Client: How does a small binder grip a helical surface where leucines and alanines lie among charged side chains? My target is the phage gp6-like head-tail connector protein from Mycobacteriaceae.

Target sequence: MPDLDAAAVERYTQGRLHRDDLETLRLLAHGVAAARRFCGWHVSPVIEADEVTLDGPGGRLLTLPTLRLDELTQITEDGTDLVLADLEVSGKGMVRKRSGACWTARFSGLVVKMTHGYDNADDFNAAVLSLIDRASYAPSGGRARVIGPFQYDIEKAAGGWTDQERAWLAPFRLERSA

Starting minibinder: SVFQFSDPKSNNIVNIDRKGKIIVVIIVLLNDEVLEFDLSDGTDGLKKFIEENRKKMTKESIDKLEKTIKEAESN

Backbone model:
């Protein structure tokens, strides 16, 4: 997140949340995670050689978990590396075999390596900053004493996403067909 | 002070906050989980994370986390 850091939170809140405060860092970490959960993928930054294992769709269209695909660098179907020239690939993460053949139907039958994500996601960042700002007015529950994962629900602390924040996130949200 | 970096292999975002002798590491995972390690409470949790993720993260990122552990253990 090159443009979304503790300094950005401080600037957005006009100094009310200080970049050197642990609470600012916590809010930022949880805000990013919450926005990614809403969108269904990491969104930003661009990630090189991202390896994902996917269930085979069984049909002619494979939809990757991305909205911005820079490069498909490898795909393995049922343990066989496919020749990339035999594939038709969309910048929106859709993939077909040029032969018209169907993809495997096996669970975990596909392993994909790709470079994808947005260099600039201003509206995603705006939604995160807006959520953080609202959550920061709720009394901190503090973290539970933990020898493991931190447990804090920033979305509940903020009272959920607003309509404006959902509108900012919507262009980055993965859509799944039933 | 807060130092942030992204690991290009795992896509984890690592935040290291240093205030005096207190060091807190916050890691944002791509699976939408956030992990926090307060190293004043000990370093074993972060050591376990490193061993579980050594193959999934770059050497550069692991080295930064191990350096942070050494810093915390010398406090």
């Amino acid at each position: 997140m090159p443009d979304l850091d503790a300094a950005a939170v401080e600037r957005y809140t006009q100094g009310r949340l200080h970049r050197d405060d642990l609470e600012t860092l916590r809010l930022l970490a949880h805000g990013v995670a919450a926005a990614r959960r809403f969108c269904g993928w990491h969104v930003s930054p661009v990630i090189e050689a991202d390896e994902v294992t996917l269930d085979g769709p069984g049909g002619r269209l494979l939809t990757l978990p991305t909205l911005r695909l820079d490069e498909l660098t490898q795909i393995t179907e049922d343990g066989t590396d496919l020749v990339l020239a035999d594939l038709e690939v969309s910048g929106k993460g859709m993939v077909r075999k040029r032969s018209g053949a169907c993809w495997t139907a096996r669970f975990s039958g596909l392993v994909v390596k790709m470079t994808h994500g947005y260099d600039n996601a201003d509206d995603f960042n705006a939604a995160v900053l807006s959520l953080i700002d609202r959550a920061s007015y709720a009394p901190s529950g503090g973290r539970a004493r933990v020898i493991g994962p931190f447990q804090y629900d920033i979305e509940k602390a903020a009272g959920g996403w607003t309509d404006q924040e959902r509108a900012w996130l919507a262009p980055f949200r993965l859509e799944r067909s039933a | 002070s807060v130092f942030q970096f992204s690991d290009p292999k795992s896509n984890n975002i690592v935040n290291i906050d240093r205030k005096g002798k207190i060091i807190v590491v916050i890691i944002v995972l791509l699976n939408d989980e956030v992990l926090e390690f307060d190293l004043s409470d000990g370093t074993d949790g972060l050591k376990k994370f490193i061993e579980e993720n050594r193959k999934k993260m770059t050497k550069e990122s692991i080295d930064k986390l191990e350096k942070t552990i050494k810093e915390a253990e010398s406090n």

Consultant: It has to cover nonpolar surface while leaving the nearby charges either solvated or paired. All structures and binding outcomes here are computed predictions, not laboratory measurements. Each mutant is made from, and compared with, the incumbent, the best design so far.

Client: What does P8H do?

Consultant: The binder's P8 sits in a loop with no consistent target contact. The mutant scores below the incumbent. It has no reliable modelled placement, so contacts offer no explanation, though proline's rigidity may help shape the loop.

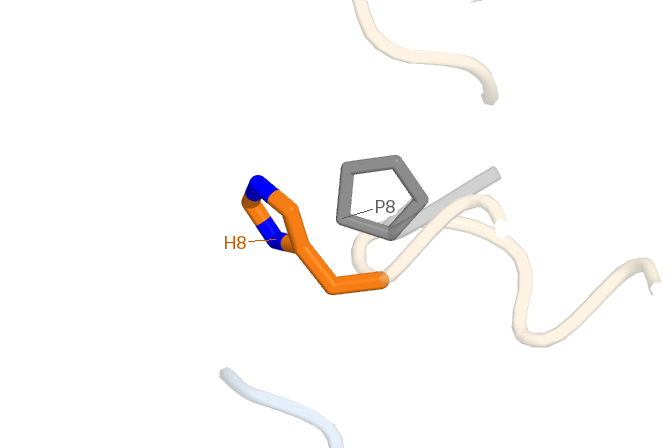
P8H, with the old side chain gray and the new one orange; target residues, otherwise blue, are too distant to be drawn. Throughout, dashed lines are the polar contacts of just the one model drawn; the description keeps to bonds found in a majority of the models.

Client: And Q4E?

Consultant: Q4, on the binder's first strand, only grazes target M1. The change is expected to reduce affinity. The bound arrangement is uncertain, but a new negative charge might be unwelcome near target D5.

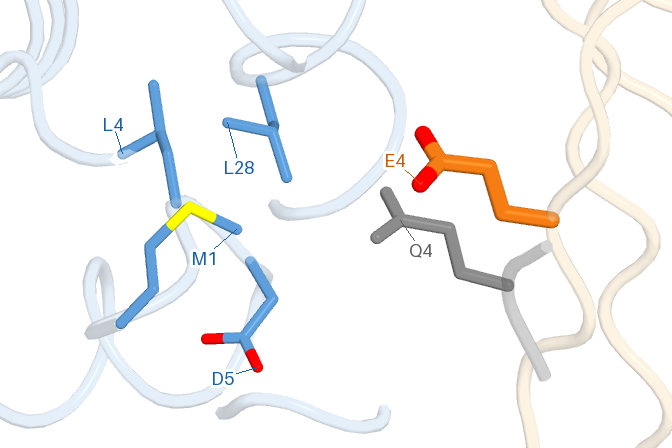
Q4E beside target M1, L4, D5 and L28.

Client: How about I26V?

Consultant: I26, on the binder's third strand, rests against target L25 and R26. The mutant is a poorer predicted binder. No dependable pose emerges; valine is one carbon smaller and plausibly fills that space less well.

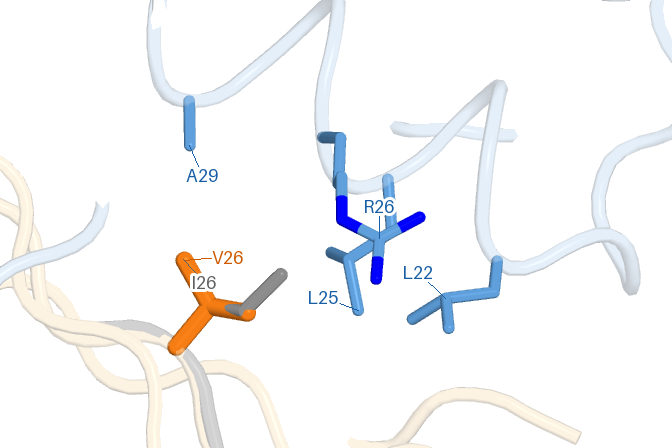
I26V laid onto the earlier design's pose, with target L22, L25, R26 and A29.

Client: What happens with Q4M?

Consultant: This again replaces the glutamine that brushes target M1, and it is predicted to weaken binding. Its contacts are unresolved. Since both a charged and a nonpolar replacement lose, glutamine's amide, which can donate hydrogen bonds, may matter.

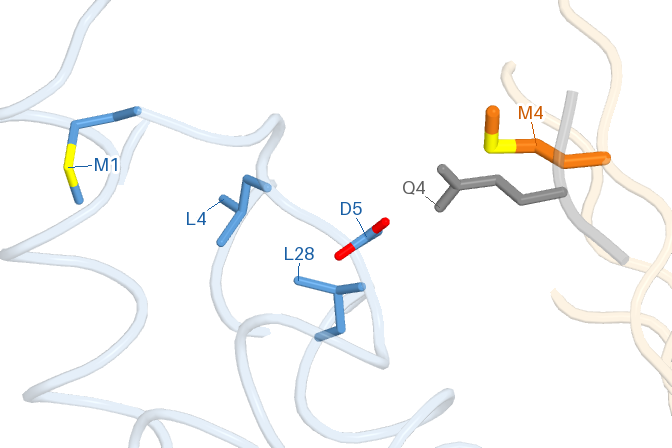
Q4M with target M1, L4, D5 and L28.

Client: What about E36W?

Consultant: E36, on the binder's fourth strand, forms salt bridges with target R26 and R143 and lies against R26 and F150. The change is predicted to destabilize the complex. The ring cannot be placed reliably, and either its bulk or the lost charge could be responsible.

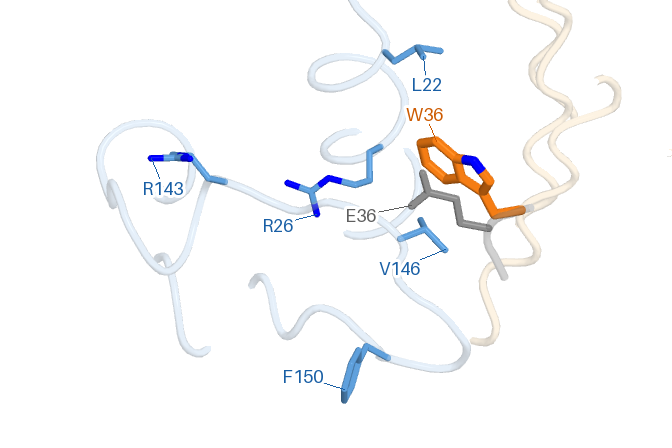
E36W among target L22, R26, R143, V146 and F150.

Client: And E36V?

Consultant: Here a small, strand-friendly side chain replaces that arginine-paired glutamate. It scores below the incumbent, with no trustworthy pose. Excess bulk cannot readily explain both losses, which points toward the missing charge.

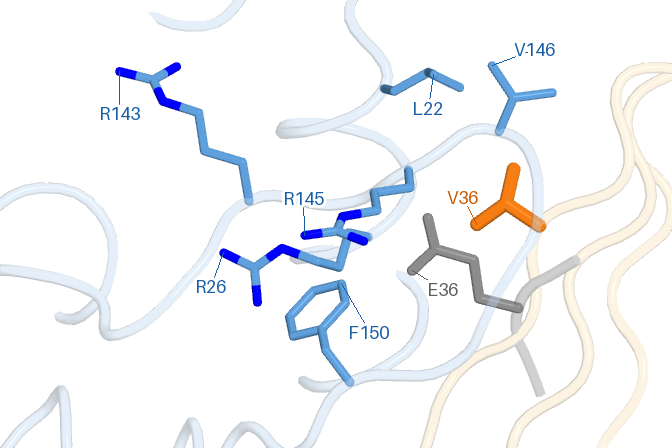
E36V with target residues including R26, R143 and F150.

Client: What does D41R do?

Consultant: D41, in a binder loop, makes a salt bridge with target R145. Predicted binding is about unchanged, and the incumbent stays. The arginine's contacts are uncertain, but tolerance of a charge reversal suggests the bridge contributes little.

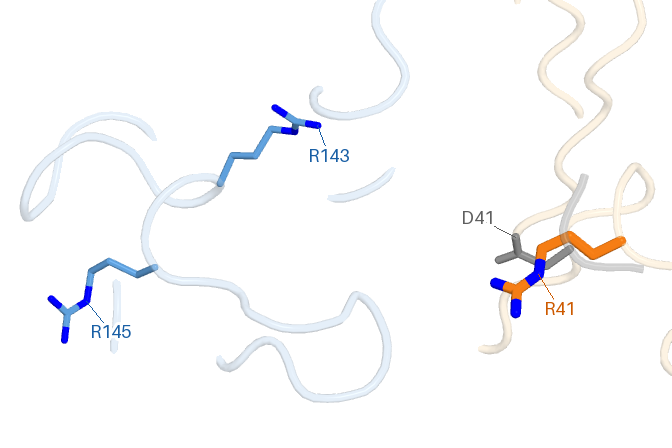
D41R near target R143 and R145.

Client: How does E36D fare?

Consultant: It shortens the acid facing target R26 and R143 by one methylene. This is expected to reduce affinity, and the binder's placement is again unclear. Taken together, the three replacements suggest that the position needs both glutamate's charge and its reach.

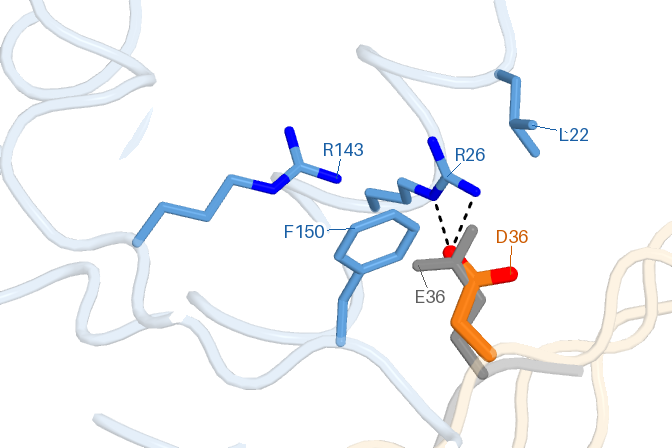
E36D with target L22, R26, R143 and F150.

Client: What about V34Y/D41Y?

Consultant: The binder's V34, on the fourth strand, touches target A29 and H30, while its D41 pairs with target R145. The mutant is a poorer predicted binder, so the starting design remains the incumbent. No convincing pose results. Tyrosine at 34 might crowd the helix, but neither change is tested alone.

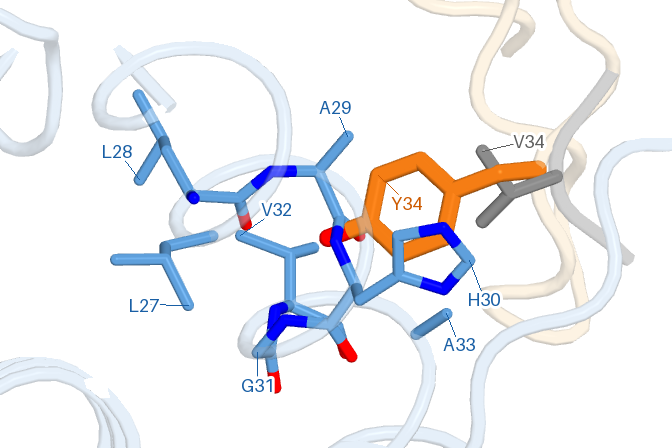
V34Y laid onto the earlier design's pose, with target residues L27 through A33.

Client: And N15L/D32N?

Consultant: N15, on the binder's second strand, touches target L25. D32, on its fourth, lies against target R36 and R37, with a backbone hydrogen bond to R37. The pair is predicted to strengthen binding greatly, and both changes carry forward.

Binder L15 now covers target L25 and A29, and binder N32 meets target A33 and R37. Elsewhere, binder Q4 gains a hydrogen bond to the target's L4 backbone and a contact with D5, and binder P8 bonds backbone to backbone with target E48. Binder L30 and L35 lose touch with target H42 and P149, respectively. Leucine plausibly suits the nonpolar patch better than an amide does, but the credit cannot be divided between the changes.

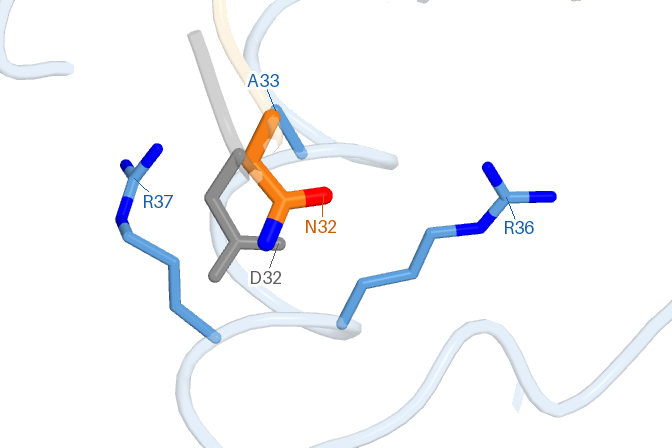
D32N with target A33, R36 and R37.

Client: What does P8K do?

Consultant: The incumbent's P8 has that backbone hydrogen bond to target E48. The mutant scores about level and is not kept. Lysine finds no lasting partner, while binder L30 picks up target H42 and I47, perhaps offsetting the loss. Proline is therefore not essential in this background.

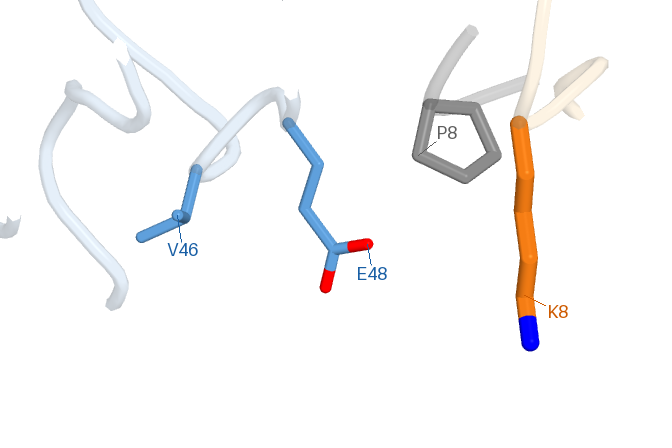
P8K near target V46 and E48.

Client: How about V2L?

Consultant: V2, on the binder's first strand, sits against target D20 and L25. The change is expected to reduce affinity sharply. Leucine still touches target L25 but trades D20 for A6. That alone hardly explains so large a drop; compact, beta-branched valine may fit the space or support the strand better.

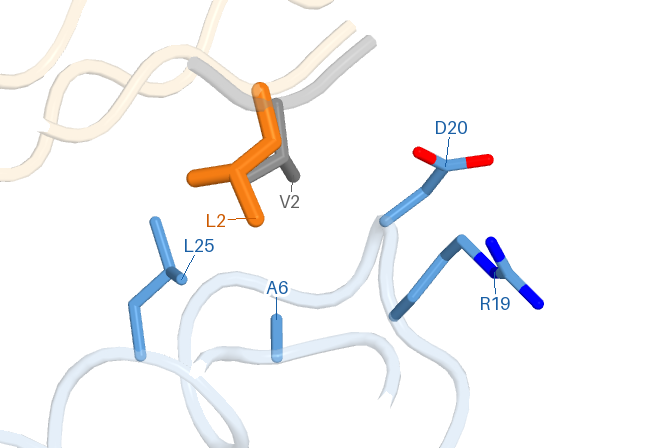
V2L among target A6, R19, D20 and L25.

Client: And D17Y?

Consultant: D17, on the binder's second strand, contacts target L22 and L25 in the incumbent. The mutant is a better predicted binder and takes over. Tyrosine lies against target D21 and L22, while binder K19 loses its salt bridge with D21. An aromatic ring probably covers leucine better than a carboxylate does, and removing a negative charge near target D20 and D21 may also help.

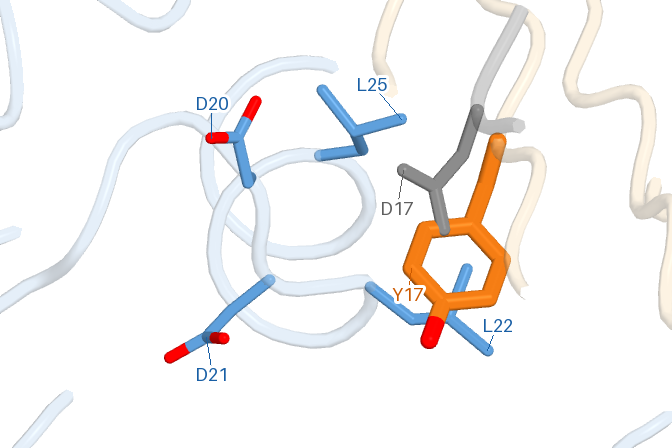
D17Y with target D20, D21, L22 and L25.

Client: What happens with N11G?

Consultant: N11, also on the binder's second strand, leans on target H42 and I47. The change is predicted to stabilize the complex and is kept. Glycine only skims target R36 and I47, but binder P8 now nestles against target E48, and binder L30 against target I47. Removing the side chain may let these loops settle closer.

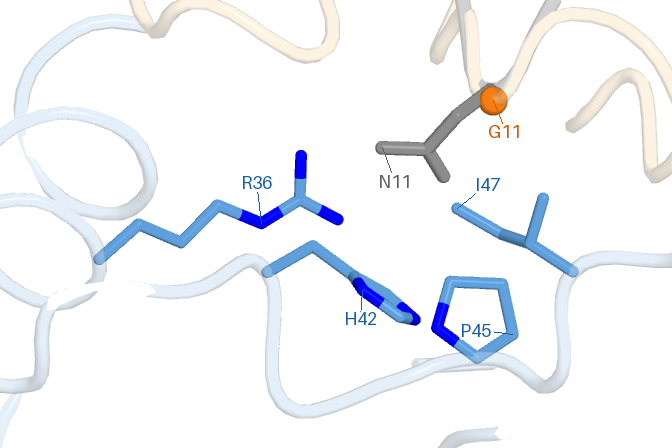
N11G near target R36, H42, P45 and I47.

Client: What about V24F?

Consultant: V24, on the binder's third strand, touches target L22. Predicted affinity is essentially the same, so valine stays. Phenylalanine reaches only that same leucine, suggesting its extra bulk finds little more to cover.

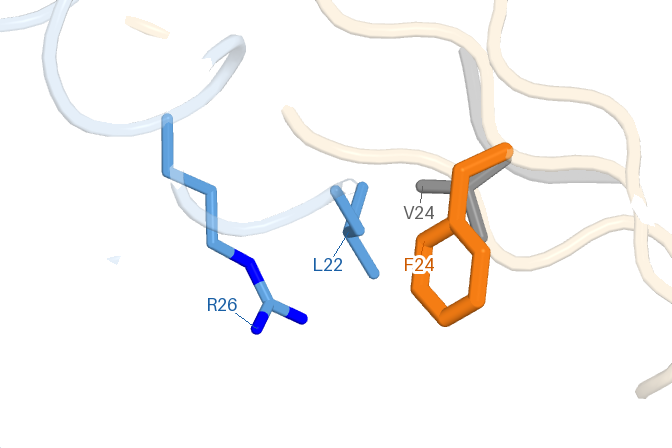
V24F with target L22 and R26.

Client: Which design ranks highest overall?

Consultant: N11G/N15L/D17Y/D32N, a far better predicted binder than the start, with a confidently modelled interface.

Its sequence: SVFQFSDPKSGNIVLIYRKGKIIVVIIVLLNNEVLEFDLSDGTDGLKKFIEENRKKMTKESIDKLEKTIKEAESN

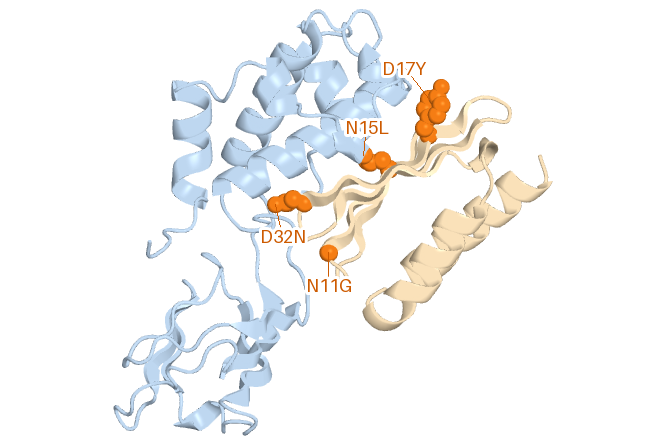
The whole final complex, with the target pale blue, the binder pale orange and side chains that differ from the start as orange spheres.

Client: So what does this target want from a binder?

Consultant: The predictions favor a largely nonpolar sheet laid over the target helix bearing L22, L25 and A29. The binder's V2, L15, Y17, V24, I26, V28 and V34 supply that face. Size appears to matter locally: binder position 2 prefers valine to leucine and 26 prefers isoleucine to valine, whereas 24 accepts a ring without benefit. At 17, tyrosine is favored over aspartate.

Around that face, the models favor glutamate at binder position 36 to reach target R26, glutamine at 4 to bond with the target backbone, and glycine at 11 beside the target's I47 loop. Binder L15 and N32 are supported only as a pair. The predictions argue against shortening or neutralizing binder E36, replacing Q4 with glutamate or methionine, putting histidine at 8, or placing tyrosines at both 34 and 41. Salt bridges need individual judgment, since those from binder K19 and D41 appear dispensable.